Researcher: The target is a TRAM domain-containing protein, or possibly one domain of it: MVGELGRVTGTVGPGLVGEVIVRVRGGAEAFLAYPAEPGERIERGTVVMVTEYQPPRTVYVTSVYA

The starting binder is a 126-residue nanobody: EVQLVESGGGLVQPGGSLRLSCAASGFTGELLLMYWVRQAPGKGLEWVATIIIAKGSTYYVDSVKGRFTISRDNAKKSLYLQMNSLRAEDTAVYYCARTEPYDDSDTGEEELIEYRGQGTLVTVSS

Computed backbone of the complex, before any changes:
């Protein structure tokens, strides 16, 4: 899970509970998403990397863009 | 033709060091990130470390933090993994990988393509 790529489907940011879709074994799954970097805001459609996984459905993500 | 070629693997004693290299050639797409994954005997692939190209930021699996350093030489288009304080559990085939965008012209949707090399074997044994 950690190190996988996903795409934001619900804005991720401070004070928000975002959503990302991550491709896992044979399909895409939705996860609740928080920013990995304090203060980072990631808009829908952005490619992100999972930096931490809190089972069963929560990840921390960071944008792969500057 | 695109190519990723890993090198630098070998046999090393516990506590030793190795430096893995990955040479990339033939790529014309936008480079988003490069990373290392490894596969220990009888196990699945484990993500080890990533460098996000646009940010320069690096990330590591907990089991290697403080011991491994991922880096990239932009001029040579090479990726490196400096491995220090090696342990028996670090024994694996190490693969270099990169991800770049791919547009599906039929739908206009952006997708991601991963490229991965053939791997280099690291054996940590006394």
């Amino acid at each position: 899970m950690v190190g996988e790529l996903g795409r934001v489907t619900g804005t991720v940011g401070p004070g928000l509970v975002g959503e990302v879709i991550v491709r896992v074994r044979g399909g895409a799954e939705a996860f609740l998403a928080y920013p990995a970097e304090p203060g980072e805001r990631i808009e829908r459609g952005t490619v992100v990397m999972v930096t931490e996984y809190q089972p069963p459905r929560t990840v921390y993500v960071t944008s792969v863009y500057a | 033709e695109v190519q990723l070629v890993e090198s630098g693997g070998g046999l090393v004693q516990p506590g030793g060091s190795l430096r893995l290299s990955c040479a990339a050639s033939g790529f014309t797409g936008e480079l988003l990130l490069m990373y290392w994954v490894r596969q220990a005997p009888g196990k699945g692939l484990e993500w080890v470390a990533t460098i996000i190209i646009a940010k320069g930021s690096t990330y590591y699996v907990d089991s290697v933090k403080g011991r491994f350093t991922i880096s990239r030489d932009n001029a040579k288009k090479s990726l490196y993994l400096q491995m220090n304080s090696l342990r028996a559990e670090d024994t694996a085939v190490y693969y270099c990988a990169r991800t770049e965008p791919y547009d599906d012209s039929d739908t206009g949707e952006e997708e991601l393509i991963e490229y991965r090399g053939q791997g280099t074997l690291v054996t940590v044994s006394s």

How does it sit?

Modeller: All structures and binding effects here are computed estimates, not measurements. Numbering runs sequentially along each chain, without an antibody scheme.

In the binder's CDR1, Leu32 and Leu33 cover target Leu5, Val64 and Tyr65. CDR2 lies across target Met49 and the stretch from Thr62 to Ala66. CDR3 meets target Leu5, Arg7 and Val47, while framework Trp47 rests against target Val2 and Gly3. Each step is compared with the template, the best design so far.

Researcher: Binder Thr50 touches target Met49. Summarise the binding consequence of Thr50→Met.

Modeller: Reduced binding is predicted, so threonine stays. Methionine meets the same target residue, and its extra length may be awkward there.

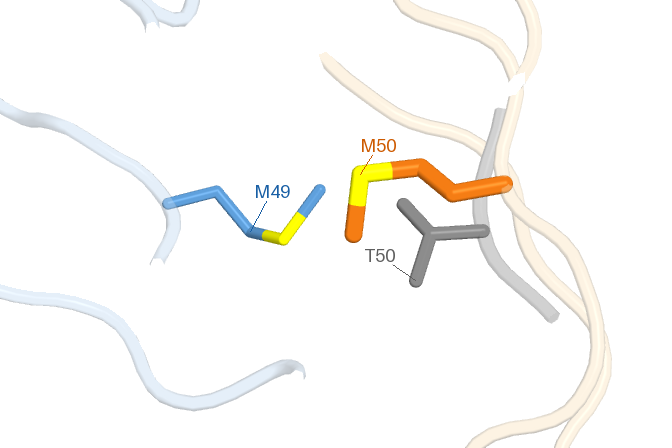
Thr50→Met beside target Met49, with the old side chain gray, the new one orange and target residues blue. These views use one predicted model apiece and draw its polar contacts as dashes; a bond that most other predictions lack is treated as absent in the text.

Researcher: Binder Ile52 lies against target Val64. Does Ile52→Val outperform the template?

Modeller: No, it is predicted to underperform and is dropped. Valine still reaches target Val64 but, being a carbon smaller, probably fills the space less well.

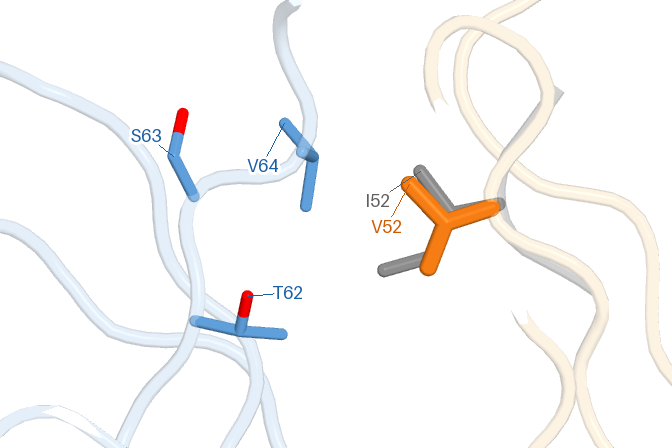
Ile52→Val with target Thr62, Ser63 and Val64.

Researcher: Binder Thr99 contacts target Leu5. Is binding enhanced by Thr99→Met?

Modeller: Predicted binding is essentially unaltered, so the template stands. Methionine keeps that contact while binder Leu33 loses its own with target Leu5, perhaps an even trade.

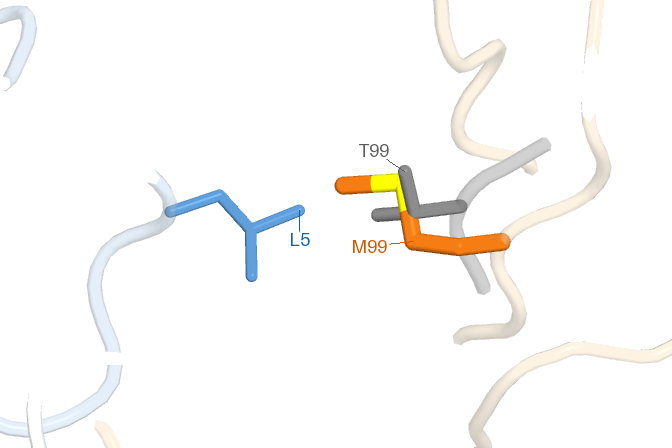
Thr99→Met with target Leu5.

Researcher: Binder Lys55 forms a salt bridge with target Glu40 and hydrogen bonds to target Thr62 and the Ser63 backbone. Is Lys55→His a gain or a loss?

Modeller: A predicted loss, so lysine stays. Of those bonds, histidine retains only the one to the backbone, presumably because it is shorter and mostly uncharged. Binder Leu32 gains target Val64 and binder Glu111 pairs with target Arg23, apparently without compensating.

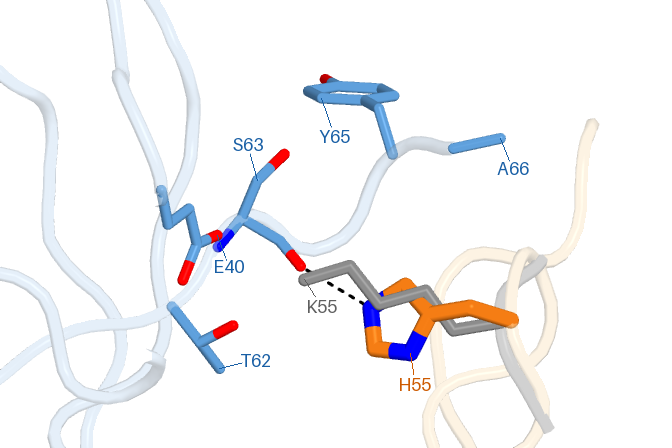
Lys55→His with target Glu40, Thr62 and Ser63.

Researcher: Glu114, in the binder's CDR3, has no lasting target contact. What follows from Glu114→Asp?

Modeller: Enhanced binding is predicted, and this becomes the template. Aspartate forms a salt bridge with target Arg23, though binder Leu33 loses target Val64. The charge is unchanged, so the shorter side chain probably places it better.

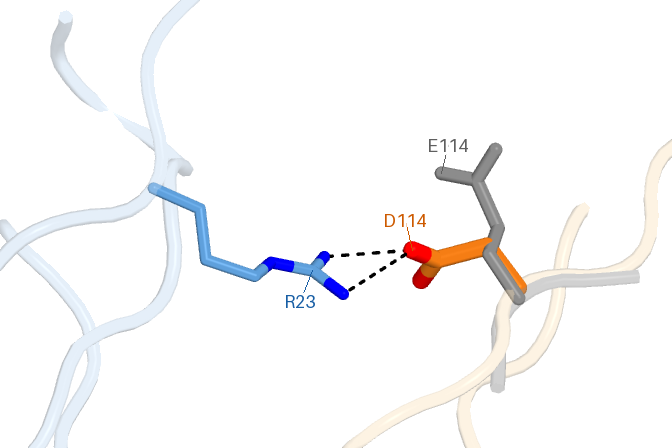
Glu114→Asp with target Arg23.

Researcher: Back at binder Thr50, against target Met49, does Thr50→Glu outperform the new template?

Modeller: It is predicted to underperform badly and is dropped. Glutamate still meets target Met49 and binder Leu33 regains target Val64, but binder Tyr59 loses target Thr62 and its hydrogen bond to target Glu37. Extra length may again be awkward, now with a charge beside a nonpolar residue.

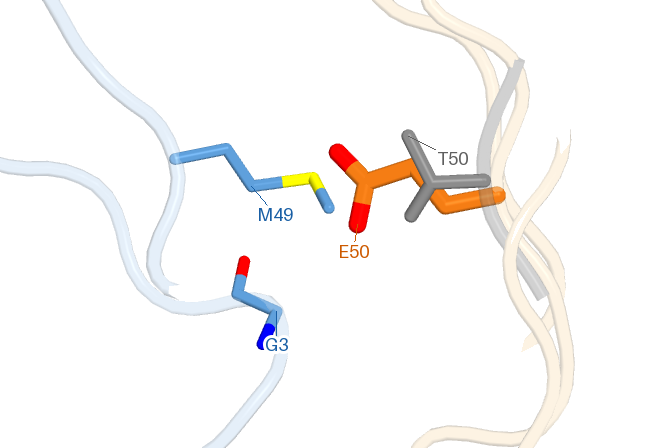
Thr50→Glu with target Gly3 and Met49.

Researcher: Binder Glu109 has no consistent partner on the target. Is binding enhanced by Glu109→Tyr?

Modeller: No, it is essentially unaltered in the prediction, and glutamate stays. Tyrosine makes a backbone hydrogen bond to target Arg7, suggesting that the ring itself adds little.

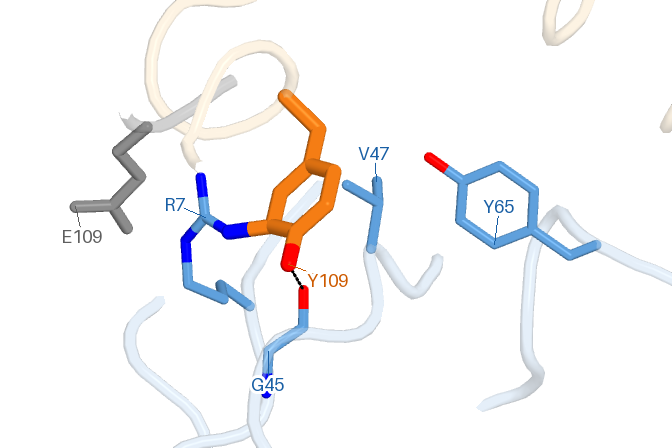
Glu109→Tyr, with the old binder overlaid on the new pose, near target Arg7, Gly45, Val47 and Tyr65.

Researcher: Binder Leu33 now touches target Leu5. Is Leu33→Val a gain or a loss, in your view?

Modeller: A predicted gain, so it joins Asp114 in the template. Valine sits against target Val64, and binder Glu110 gains a salt bridge with target Arg7. Binder Lys55 loses its packing against target Ser63, and binder Tyr59 loses target Glu37 and Thr62. The smaller residue may let the loops settle more favorably overall.

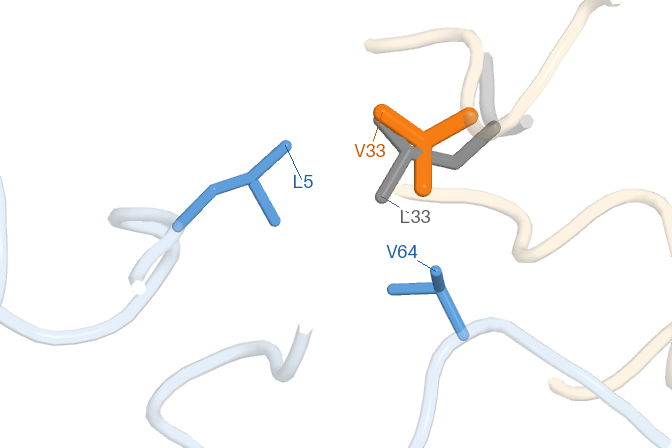
Leu33→Val with target Leu5 and Val64.

Researcher: Binder Ile52 still meets target Val64. On this template, does Ile52→Val come out ahead?

Modeller: No, it again underperforms in the prediction, so isoleucine stays. The contact survives, but valine probably covers target Val64 less fully in either background.

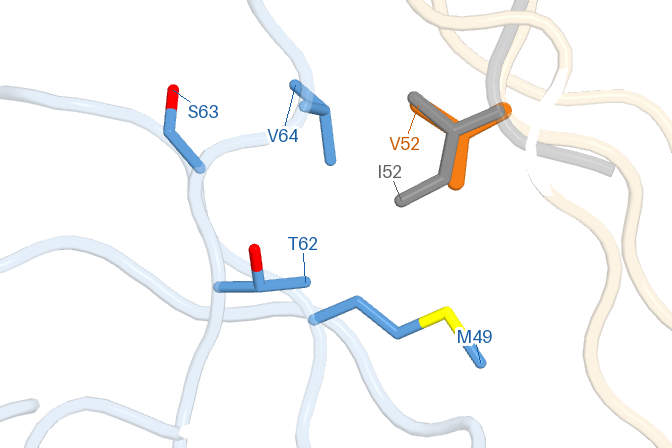
Ile52→Val with target Met49, Thr62, Ser63 and Val64.

Researcher: Binder Leu112 nestles among target Leu5, Arg23 and Val47. Is binding enhanced by Leu112→Gln?

Modeller: No, predicted binding is greatly diminished, and leucine stays. Glutamine keeps only target Leu5, and binder Asp114 loses its salt bridge, although binder Tyr59 regains target Glu37. A polar amide probably suits this greasy patch poorly, and leucine may also steady target Arg23 for pairing.

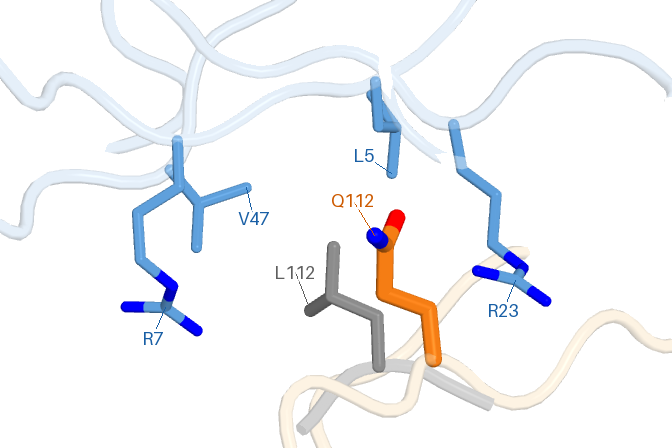
Leu112→Gln with target Leu5, Arg7, Arg23 and Val47.

Researcher: Binder Leu32 leans on target Val64 and Tyr65. Is Leu32→Arg a gain or a loss?

Modeller: A large predicted loss, so it is dropped. Arginine keeps target Tyr65 but loses Val64, while binder Lys55 settles back against target Ser63. A charged group is probably a poor cover for this hydrophobic surface.

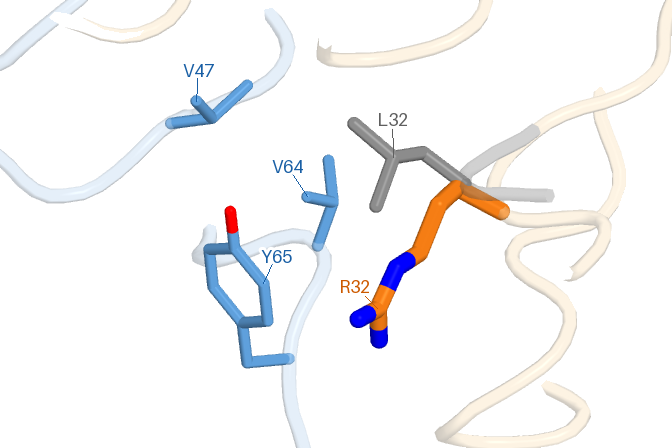
Leu32→Arg with target Val47, Val64 and Tyr65.

Researcher: Binder Asp114 pairs with target Arg23. Summarise the consequence of Asp114→Arg.

Modeller: Sharply reduced binding is predicted, and aspartate stays. Arginine forms a salt bridge with target Glu4 instead, and binder Tyr59 regains target Glu37. Neither seems to offset losing the original pair and putting a positive charge near target Arg23.

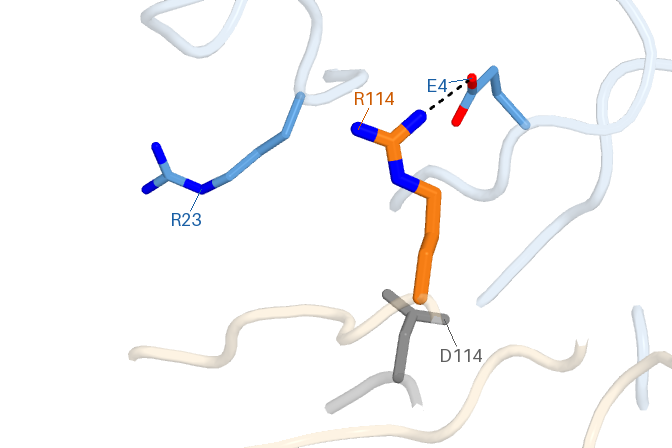
Asp114→Arg with target Glu4 and Arg23.

Researcher: At binder Ile52, against target Val64, does Ile52→Leu outperform the template?

Modeller: No, predicted performance is on par, so nothing changes. Leucine touches both target Met49 and Val64, and binder Lys55 again rests against target Ser63. Taken with valine, this suggests that bulk matters more than branching here.

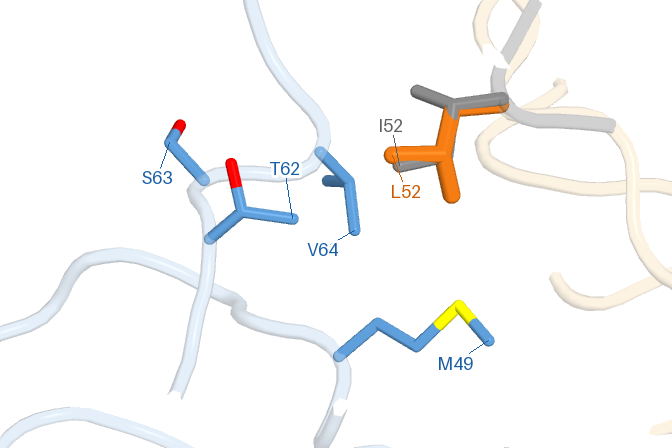
Ile52→Leu with target Met49, Thr62, Ser63 and Val64.

Researcher: Binder Thr99 still contacts target Leu5. Is binding enhanced by Thr99→Arg?

Modeller: No, modelled binding is much diminished, and threonine stays. Arginine keeps that contact and pairs with target Glu4, but the pose shifts. Binder Tyr35 takes over target Gly3 from binder Trp47, binder Glu110 loses its salt bridge, and binder Leu112 loses target Leu5. Accommodating the new charge probably costs more than it returns.

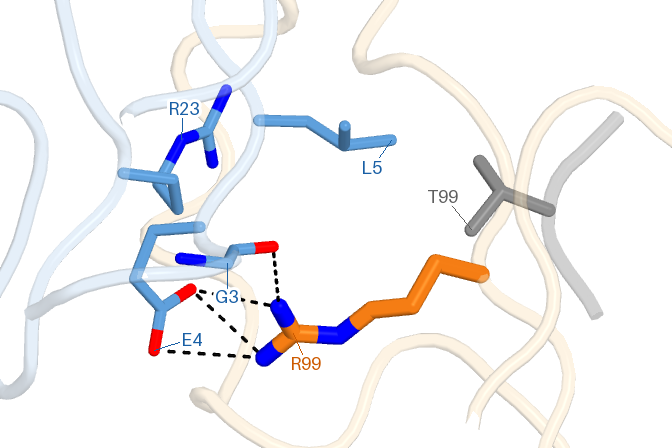
Thr99→Arg with target Gly3, Glu4, Leu5 and Arg23.

Researcher: For binder Leu32, on target Val64 and Tyr65, is Leu32→Val a gain or a loss?

Modeller: A heavy loss in the prediction, so leucine stays. Valine touches both residues, so the contacts alone don't explain it. Leucine's longer reach may give a snugger fit.

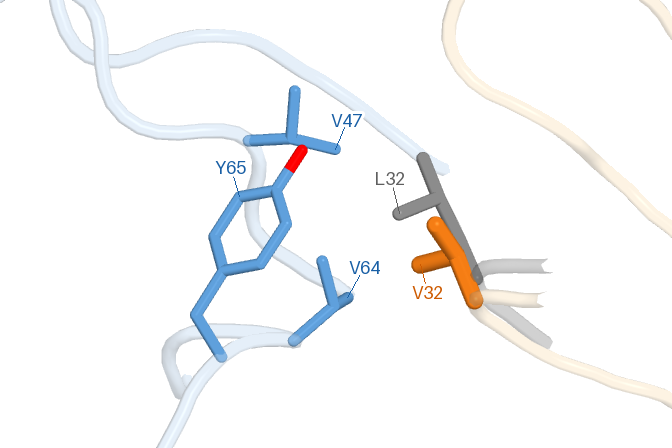
Leu32→Val with target Val47, Val64 and Tyr65.

Researcher: With binder Thr99 against target Leu5, which way does Thr99→Ile go?

Modeller: Toward a large predicted loss, and the template stands. Isoleucine keeps the contact, while binder Lys55 loses target Tyr65 and binder Leu112 loses target Arg23. Flexible methionine is tolerated on the starting design, so rigid, branched bulk may be the trouble rather than size alone.

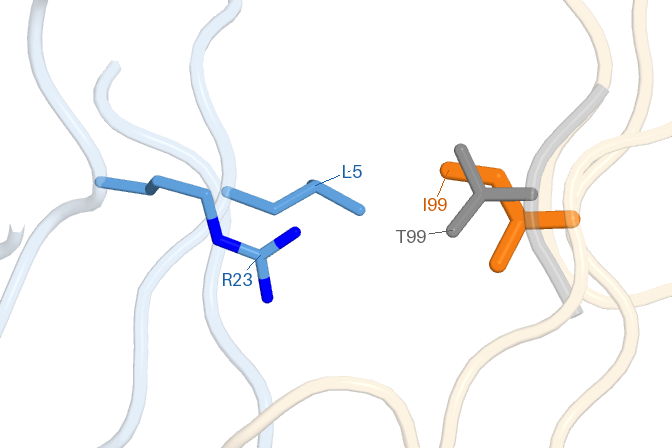
Thr99→Ile with target Leu5 and Arg23.

Researcher: Pro101, in the binder's CDR3, makes no sustained target contact. Summarise the consequence of Pro101→Leu.

Modeller: Enhanced binding is predicted, and the substitution is kept. Leucine only grazes target Arg7 and Tyr65, and binder Leu112 loses target Leu5, so the contacts explain little. Removing proline's backbone constraint may let the loop sit better.

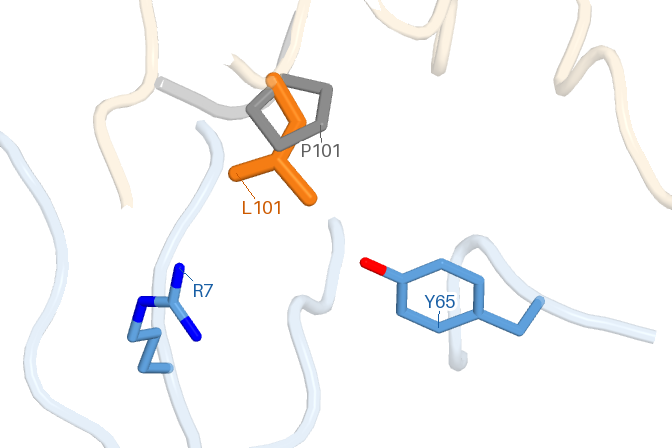
Pro101→Leu with target Arg7 and Tyr65.

Researcher: Which design ranks best overall?

Modeller: The one carrying Leu33→Val, Pro101→Leu and Glu114→Asp: EVQLVESGGGLVQPGGSLRLSCAASGFTGELLVMYWVRQAPGKGLEWVATIIIAKGSTYYVDSVKGRFTISRDNAKKSLYLQMNSLRAEDTAVYYCARTELYDDSDTGEEELIDYRGQGTLVTVSS

It is predicted to bind far better than the start, with a confidently modelled interface. In this complex, binder Val33 lies against target Leu5, and binder Tyr59 again hydrogen bonds to target Glu37.

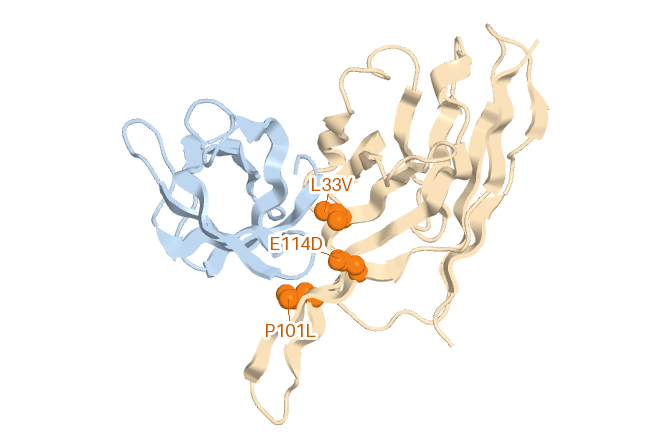
The whole final complex, with the target pale blue, the binder pale orange and side chains that differ from the start as orange spheres.

Researcher: What does this target want from a binder?

Modeller: The predictions favor closely fitted hydrophobic side chains: binder Leu32 on target Val64 and Tyr65, isoleucine or leucine at binder position 52 on target Met49 and Val64, and binder Leu112 on target Val47 and Arg23. Beside target Leu5 and Met49, they favor the binder's compact Val33, Thr50 and Thr99, and they prefer leucine to proline at binder position 101.

Around that core they favor matched charges, with binder Lys55, Glu110 and Asp114 facing target Glu40, Arg7 and Arg23, respectively.

On the binder, they argue against shrinking positions 32 or 52, lengthening 50, putting charge at 32 or a polar amide at 112, and using histidine at 55 or isoleucine at 99. They also disfavor arginine at 99 or 114, where a new salt bridge to target Glu4 comes at the expense of an existing one.